The target is a bacterial transcriptional regulator of the MerR family, or possibly one domain of it. The site spans its N-terminal loop, a charged middle stretch and a leucine-rich C-terminal helix.

The target sequence: MHNSDKLYYKISEVCKITGLKPSVLRFWEKEFKQLRPSKIGSSHRLYTKKHIDLILQIKSLLYEEKLTIEGAKKRLSSNNNLKNNPDKEFIKKELQEILNLLKK

The starting design, a three-helix minibinder of 79 residues: PSLIERLVELYEQMRRETGKSVVEITMYSFIDYMMRELRRKGHPAELEARRRRLRRIAFPFFMALMDRVEEEMRRRAQQ

Predicted structure:
């Protein structure tokens, strides 16, 4: 039974949600620094929803787009370097348009 | 209402319809839900193109936006 306000997930829960084997996730943690989990108290790996979303994005890059690990790293690094507003404004406009359409 | 508030309302609608927890609703599943809702409400134009654009959105920004959505959900729960 899942708590709706659960902040942290164990590796087994993450693997169930994402469809990954634990060994694959551990390998990706070595390759993608953004996936490194928090350790709290017992040194167990704890993951957040952000980690789960990132894992799913990496799956799409590697399995659907068939990028190499290095290609996926470049794609993710490029996204992480965007601090200016052009992509933010495009995304906001896209979402507002969708929400306006759903109003009707 | 603000963009964040409108997204919260749609997010809560998805949770009610699917019974899923916050963690079970991923960024991609939320995007897919938006496309399903557009089709259901008679706006089928360019759904696949919209889905692709949103899925390829600069990842840090979309993640930050969803953080704002979750924060607003928490704030409403306190009222």
């Amino acid at each position: 039974m899942h708590n709706s306000d659960k902040l942290y997930y164990k590796i087994s829960e993450v693997c169930k949600i994402t469809g990954l084997k634990p060994s694959v996730l551990r390998f990706w943690e070595k390759e993608f620094k953004q996936l490194r989990p928090s350790k709290i108290g017992s040194s167990h790996r704890l993951y957040t929803k952000k980690h789960i979303d990132l894992i799913l994005q990496i799956k799409s890059l590697l399995y659907e787009e068939k990028l190499t690990i290095e290609g996926a790293k470049k794609r993710l690094s490029s996204n992480n370097n965007l601090k200016n507003n052009p992509d933010k404004e495009f995304i906001k406009k896209e979402l507002q348009e969708i929400l306006n359409l759903l109003k009707k | 209402p603000s963009l964040i508030e409108r997204l919260v309302e749609l997010y809560e609608q998805m949770r009610r319809e699917t019974g899923k927890s916050v963690v079970e609703i991923t960024m991609y599943s939320f995007i897919d839900y938006m496309m399903r809702e557009l089709r259901r409400k008679g706006h089928p134009a360019e759904l696949e193109a919209r889905r692709r654009r949103l899925r390829r959105i600069a990842f840090p920004f979309f993640m930050a936006l969803m953080d704002r959505v979750e924060e607003e959900m928490r704030r409403r729960a306190q009222q």

Every structure and binding outcome here is computed, and none is measured. Each trial edits the reference, meaning the best design so far.

Does V22K strengthen the binder's hold on the target? No, predicted binding stays roughly where it was. In the binder's first loop, Val22 packs against target Lys49 and hydrogen-bonds to it through the backbone. Lysine trades both for a salt bridge with target Asp5, apparently an even exchange.

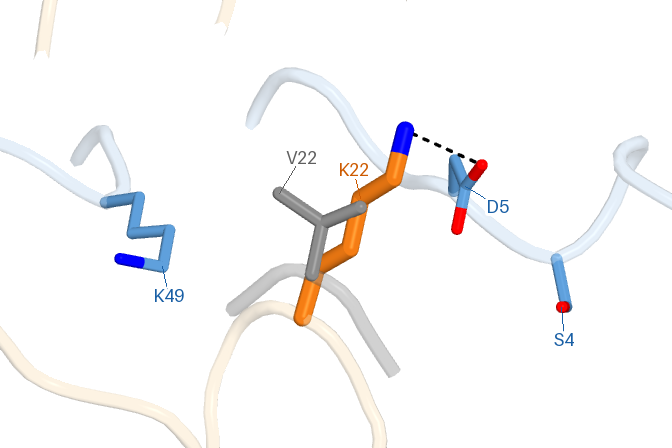
V22K near target Ser4, Asp5 and Lys49, with the old side chain gray, the new one orange and the target blue. These views use one predicted model apiece and draw its polar contacts as dashes; a bond that most other predictions lack is treated as absent in the text.

What is the expected affinity change for K41R? None to speak of. On the binder's second helix, either long, positive side chain lies against target Leu102 and hydrogen-bonds to its backbone.

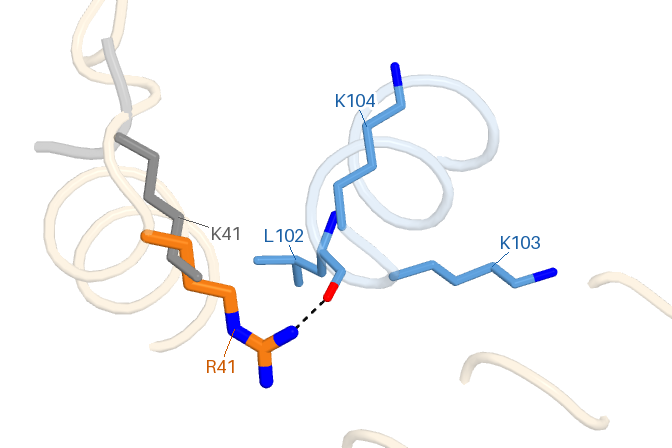
K41R beside target Leu102, Lys103 and Lys104.

Would dropping the Y28F, E46G and E72D variant mean missing a better binder? Yes, it is predicted to bind far better, and it becomes the reference. Losing its hydroxyl, binder residue 28 shifts from target Leu56 and Gln57 to Ser60. Binder positions 46 and 72 make no steady contact before or after, while binder Arg15 and Val22 now engage target Asp5. The edits may reseat the binder, but none can be credited alone.

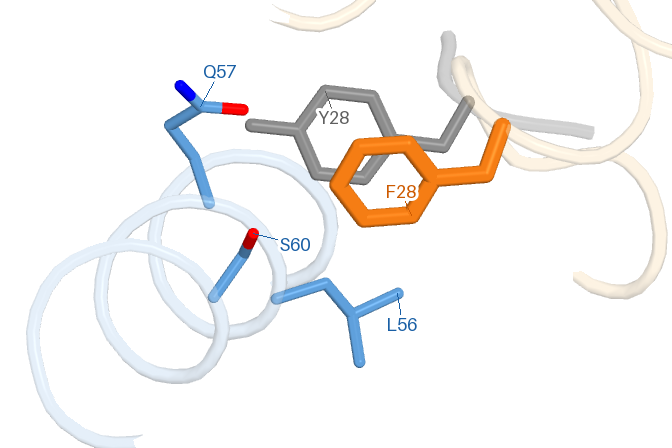
Y28F with target Leu56, Gln57 and Ser60.

Do V8A, K20R and V22K together tighten the hold? No, predicted binding gets much weaker. Binder positions 8 and 20 stay clear of the target. Lys22 gives up valine's contacts with target Asp5 and only grazes Lys49, and binder Arg15 loses its salt bridge. V22K was neutral earlier, so the changed reference or the accompanying edits may matter.

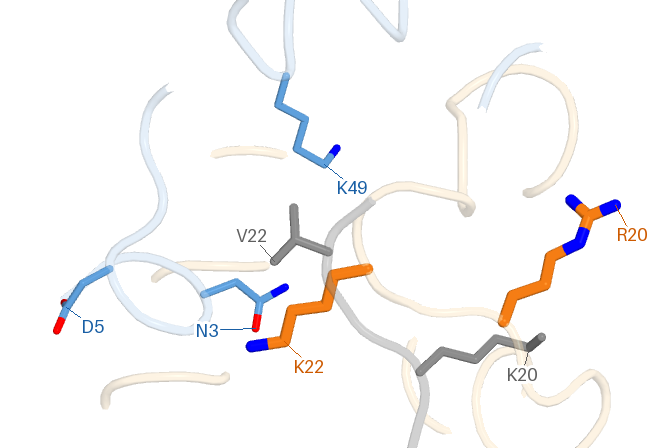
V22K and K20R near target Asn3, Asp5 and Lys49.

How is affinity expected to change with R76Q? Hardly at all. Near the end of the binder's third helix, neither side chain touches the target steadily.

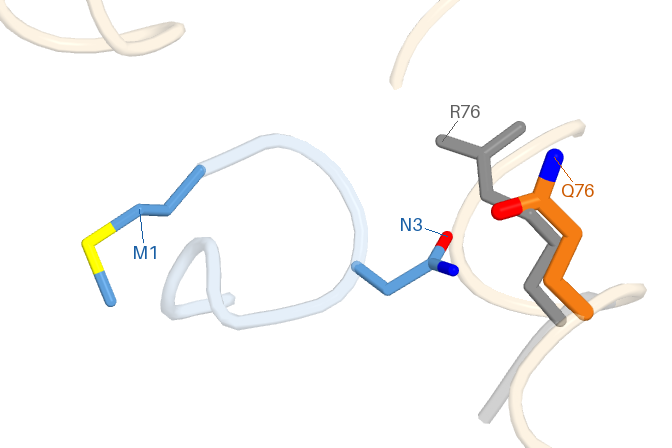
R76Q near target Met1 and Asn3.

Would skipping M73E mean missing a better binder? No, predicted binding declines sharply. Binder Met73, on the third helix, rests on target Asp5, Lys6 and Leu7. Glutamate loses that packing and puts a negative charge beside Asp5, probably adding repulsion.

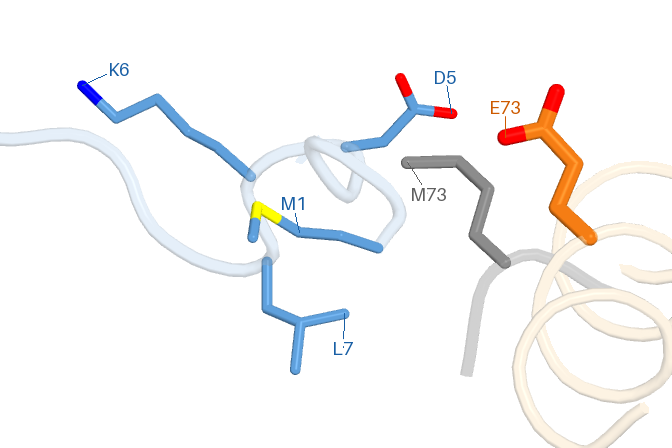
M73E with target Asp5, Lys6 and Leu7.

Do P60M, M63F and R74E, all on the third helix, strengthen binding? No, the prediction is far weaker. Binder Met60 extends to target Asp87 and Ile91, and Phe63 to target Asp53 and Leu54. Glu74, however, loses arginine's packing on target Leu7 and its hydrogen bond to Tyr8. That loss or crowding could be responsible.

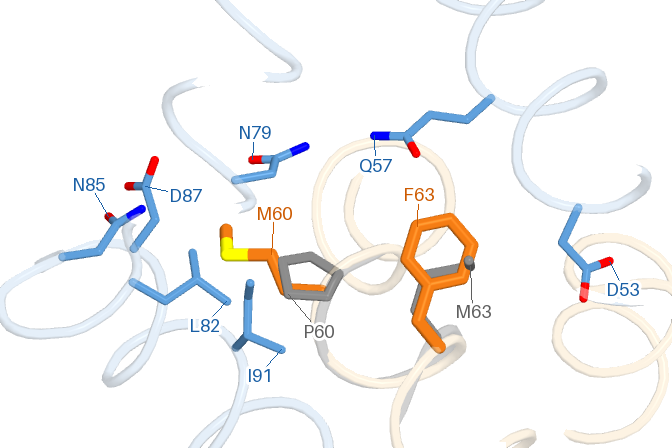
P60M and M63F with target Asp53, Asn79, Asp87 and Ile91.

What affinity change is expected from L3F, I25L and F61M? A large decrease. Binder Phe3 adds contact with target Leu99, and Leu25 keeps the backbone bond to target Lys49. Met61 retains target Ile91 and Leu95 but loses Leu82 and Lys92. An aromatic ring may fill that space better, though the edit is not tested alone.

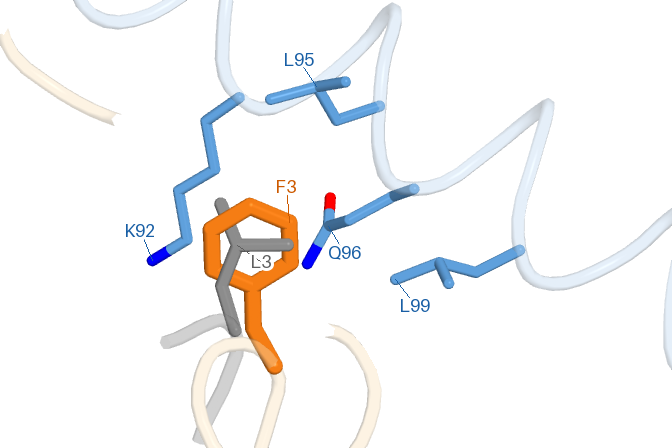
L3F with target Lys92, Leu95, Gln96 and Leu99.

Would leaving out M63W forfeit a better binder? No, modelled binding falls steeply. Both side chains lie against target Lys50, so the contacts explain little. The rigid, bulky indole may fit poorly where methionine can bend.

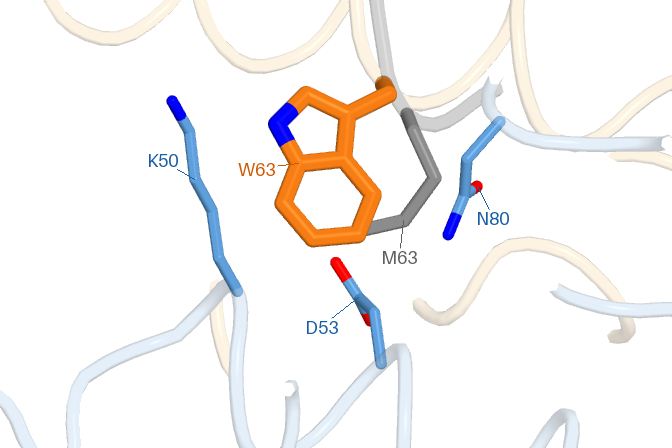
M63W near target Lys50, Asp53 and Asn80.

Does P60Q improve the grip? No, predicted binding weakens. Binder Pro60 nestles against target Asn79 and Leu82, whereas glutamine merely brushes Lys88. Neighboring binder Phe61 also loses Leu82, suggesting that proline's ring helps position this stretch.

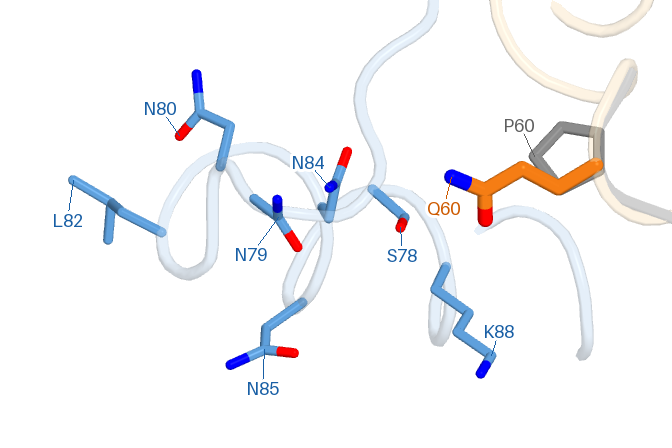
P60Q near target Asn79, Leu82 and Lys88.

What happens to expected affinity with R6L, V23Q and P60L? It drops greatly, and no reliable bound arrangement emerges. The edits remove binder Arg6, which hydrogen-bonds to target Leu99 and Asn100, along with Pro60 and Val23, which sits against target Tyr9, Ile17 and Lys49. Polar glutamine may suit that largely hydrophobic spot badly, but the effects cannot be separated.

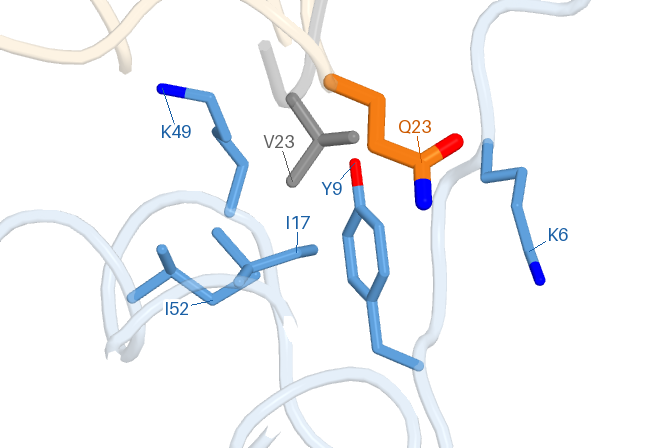
V23Q near target Tyr9, Ile17 and Lys49.

Would passing over R53A mean missing a better binder? No, it is predicted to bind about the same. On the binder's third helix, Arg53 lies on target Phe90 and pairs with Glu94, while alanine makes only glancing contact. The salt bridge seems dispensable, perhaps because binder Arg50 also engages Glu94.

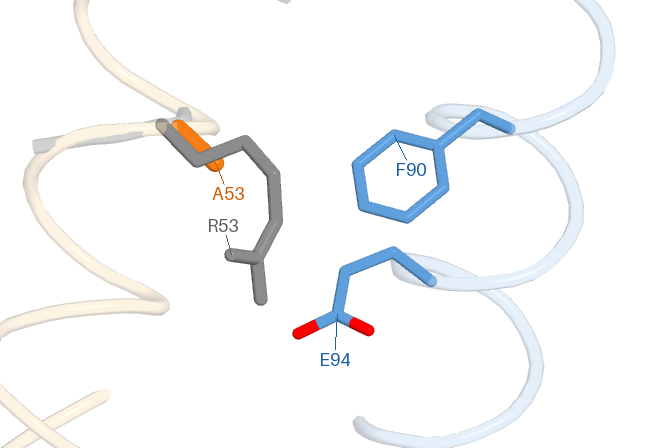
R53A beside target Phe90 and Glu94.

Does I57G strengthen the hold? Yes, predicted binding improves, and this becomes the reference. Binder Ile57, a turn further along, presses on target Phe90 and Ile91, while glycine just skims Ile91. Binder Arg56 gains a salt bridge with target Glu65, and binder Leu7 and Met34 reach target Leu95. Removing bulk may let the helices settle, although those Leu95 contacts also appear with R53A, without benefit.

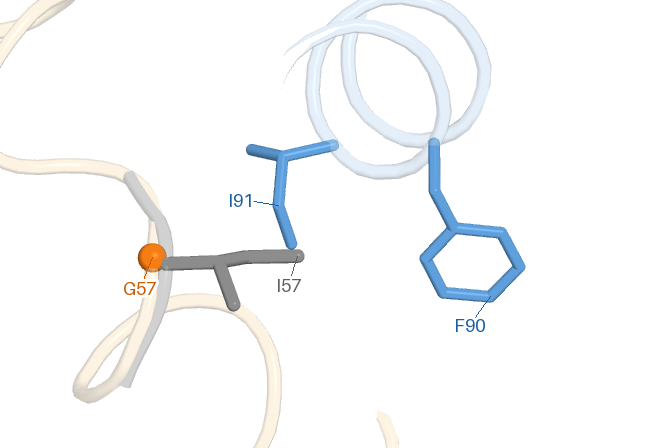
I57G beside target Phe90 and Ile91.

What is the expected affinity change for R6F, F62Y and M66F? A decrease. Binder Phe6 packs on target Leu99 and Lys103 but cannot make arginine's hydrogen bonds. Tyr62 adds a hydrogen bond to target Lys49, and residue 66 moves from target Lys50 to Lys49. The gains seem not to cover the losses.

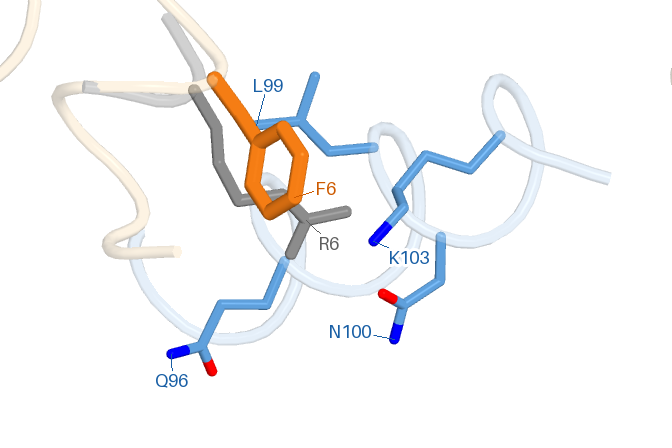
R6F with target Leu99, Asn100 and Lys103.

Would discarding V22Y, L38Y and M73K cost a better binder? No, predicted binding declines greatly. Binder Tyr22 loses the backbone bonds to target Asp5 and Lys49, and Tyr38 loses target Leu102. Lys73 forms a salt bridge with target Asp5 but leaves Lys6 and Leu7. With both charges at 73 appearing in weaker variants, methionine's packing may be what counts.

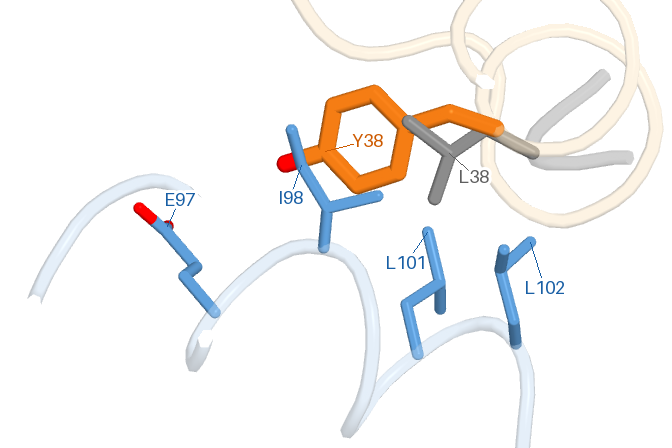
L38Y with target Ile98, Leu101 and Leu102.

Do L10W, R50Y and M66P help the binder hold on? No, predicted binding is far weaker, with no dependable placement. In the reference, binder Leu10 meets target Leu99 and Leu102, Arg50 pairs with target Glu94 and Glu97, and Met66 lies on target Lys50. Added bulk, lost charge or a proline within the helix could each be disruptive.

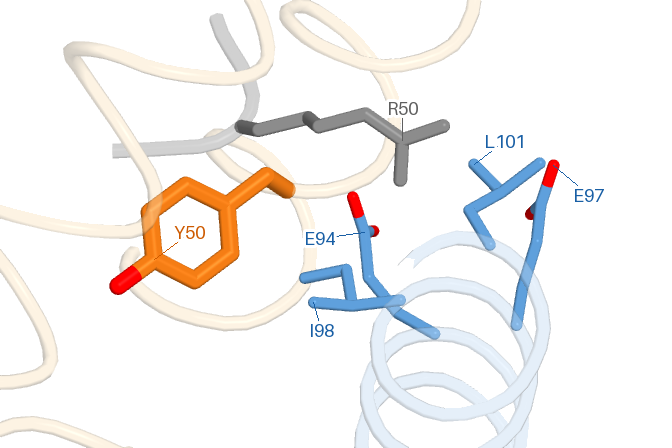
R50Y laid onto the earlier design's pose, near target Glu94, Glu97 and Ile98.

Where is affinity expected to go with G19I, M35F and M63K? Far down, and the binder's position becomes uncertain. In the reference, binder Gly19 is a loop residue without steady target contact, Met35 grazes target Ile98, and Met63 rests on target Lys50. Lysine there might repel Lys50, while the other edits might strain the fold.

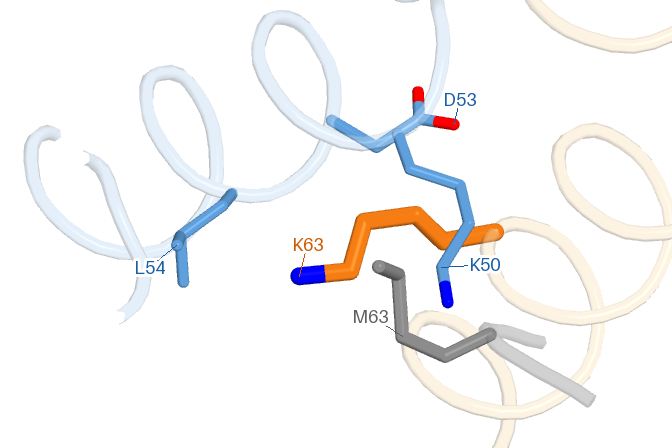
M63K laid onto the earlier design's pose, near target Lys50, Asp53 and Leu54.

Would dropping V22T, V23I and P60G mean missing a better binder? No, modelled binding declines. Binder Thr22 keeps the backbone bonds and adds a hydrogen bond to target Asp5, but loses valine's packing. Ile23 additionally reaches target Ile52, while Gly60 scarcely meets the target. Losing proline is a plausible cause, given P60Q, but is not isolated here.

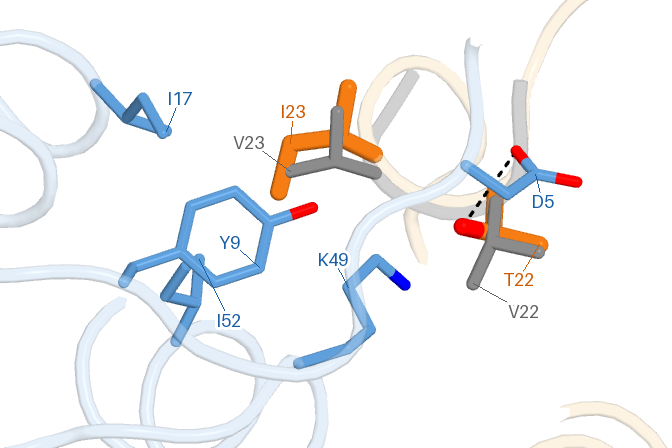
V23I and V22T with target Asp5, Tyr9, Lys49 and Ile52.

The best design carries Y28F, E46G, E72D and I57G, and is predicted, with a confidently modelled interface, to bind far better than the start: PSLIERLVELYEQMRRETGKSVVEITMFSFIDYMMRELRRKGHPAGLEARRRRLRRGAFPFFMALMDRVEEDMRRRAQQ

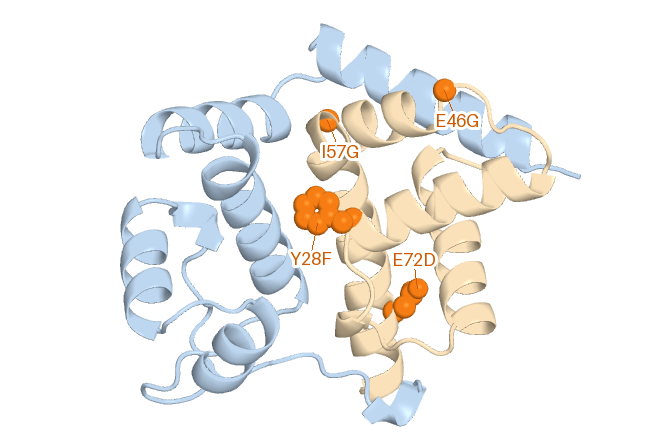
The final complex, with the target pale blue, the binder pale orange and the side chains that differ from the start as orange spheres.

The predictions favor a binder that covers the target's C-terminal helix, from Ile91 to Leu102, with hydrophobic side chains: binder Leu3, Leu7, Leu10, Met34, Leu38 and Phe61. Binder Arg6 and Lys41 add hydrogen bonds at its edge, and Arg50 pairs with its glutamates. Beside target Phe90 and Ile91, glycine is preferred to isoleucine at binder position 57, and position 53 needs no long side chain.

Elsewhere, they favor Phe28 against target Leu56 and Ser60, though it is never tested alone, and compact valines at binder positions 22 and 23 around target Lys49. The best-supported residues to keep are binder Pro60 near target Asn79, flexible Met63 on target Lys50, and Met73 on target Asp5, Lys6 and Leu7. The modelled outcomes argue against glutamine at 60, tryptophan at 63, a negative charge at 73, and assuming that an extra contact means a tighter hold.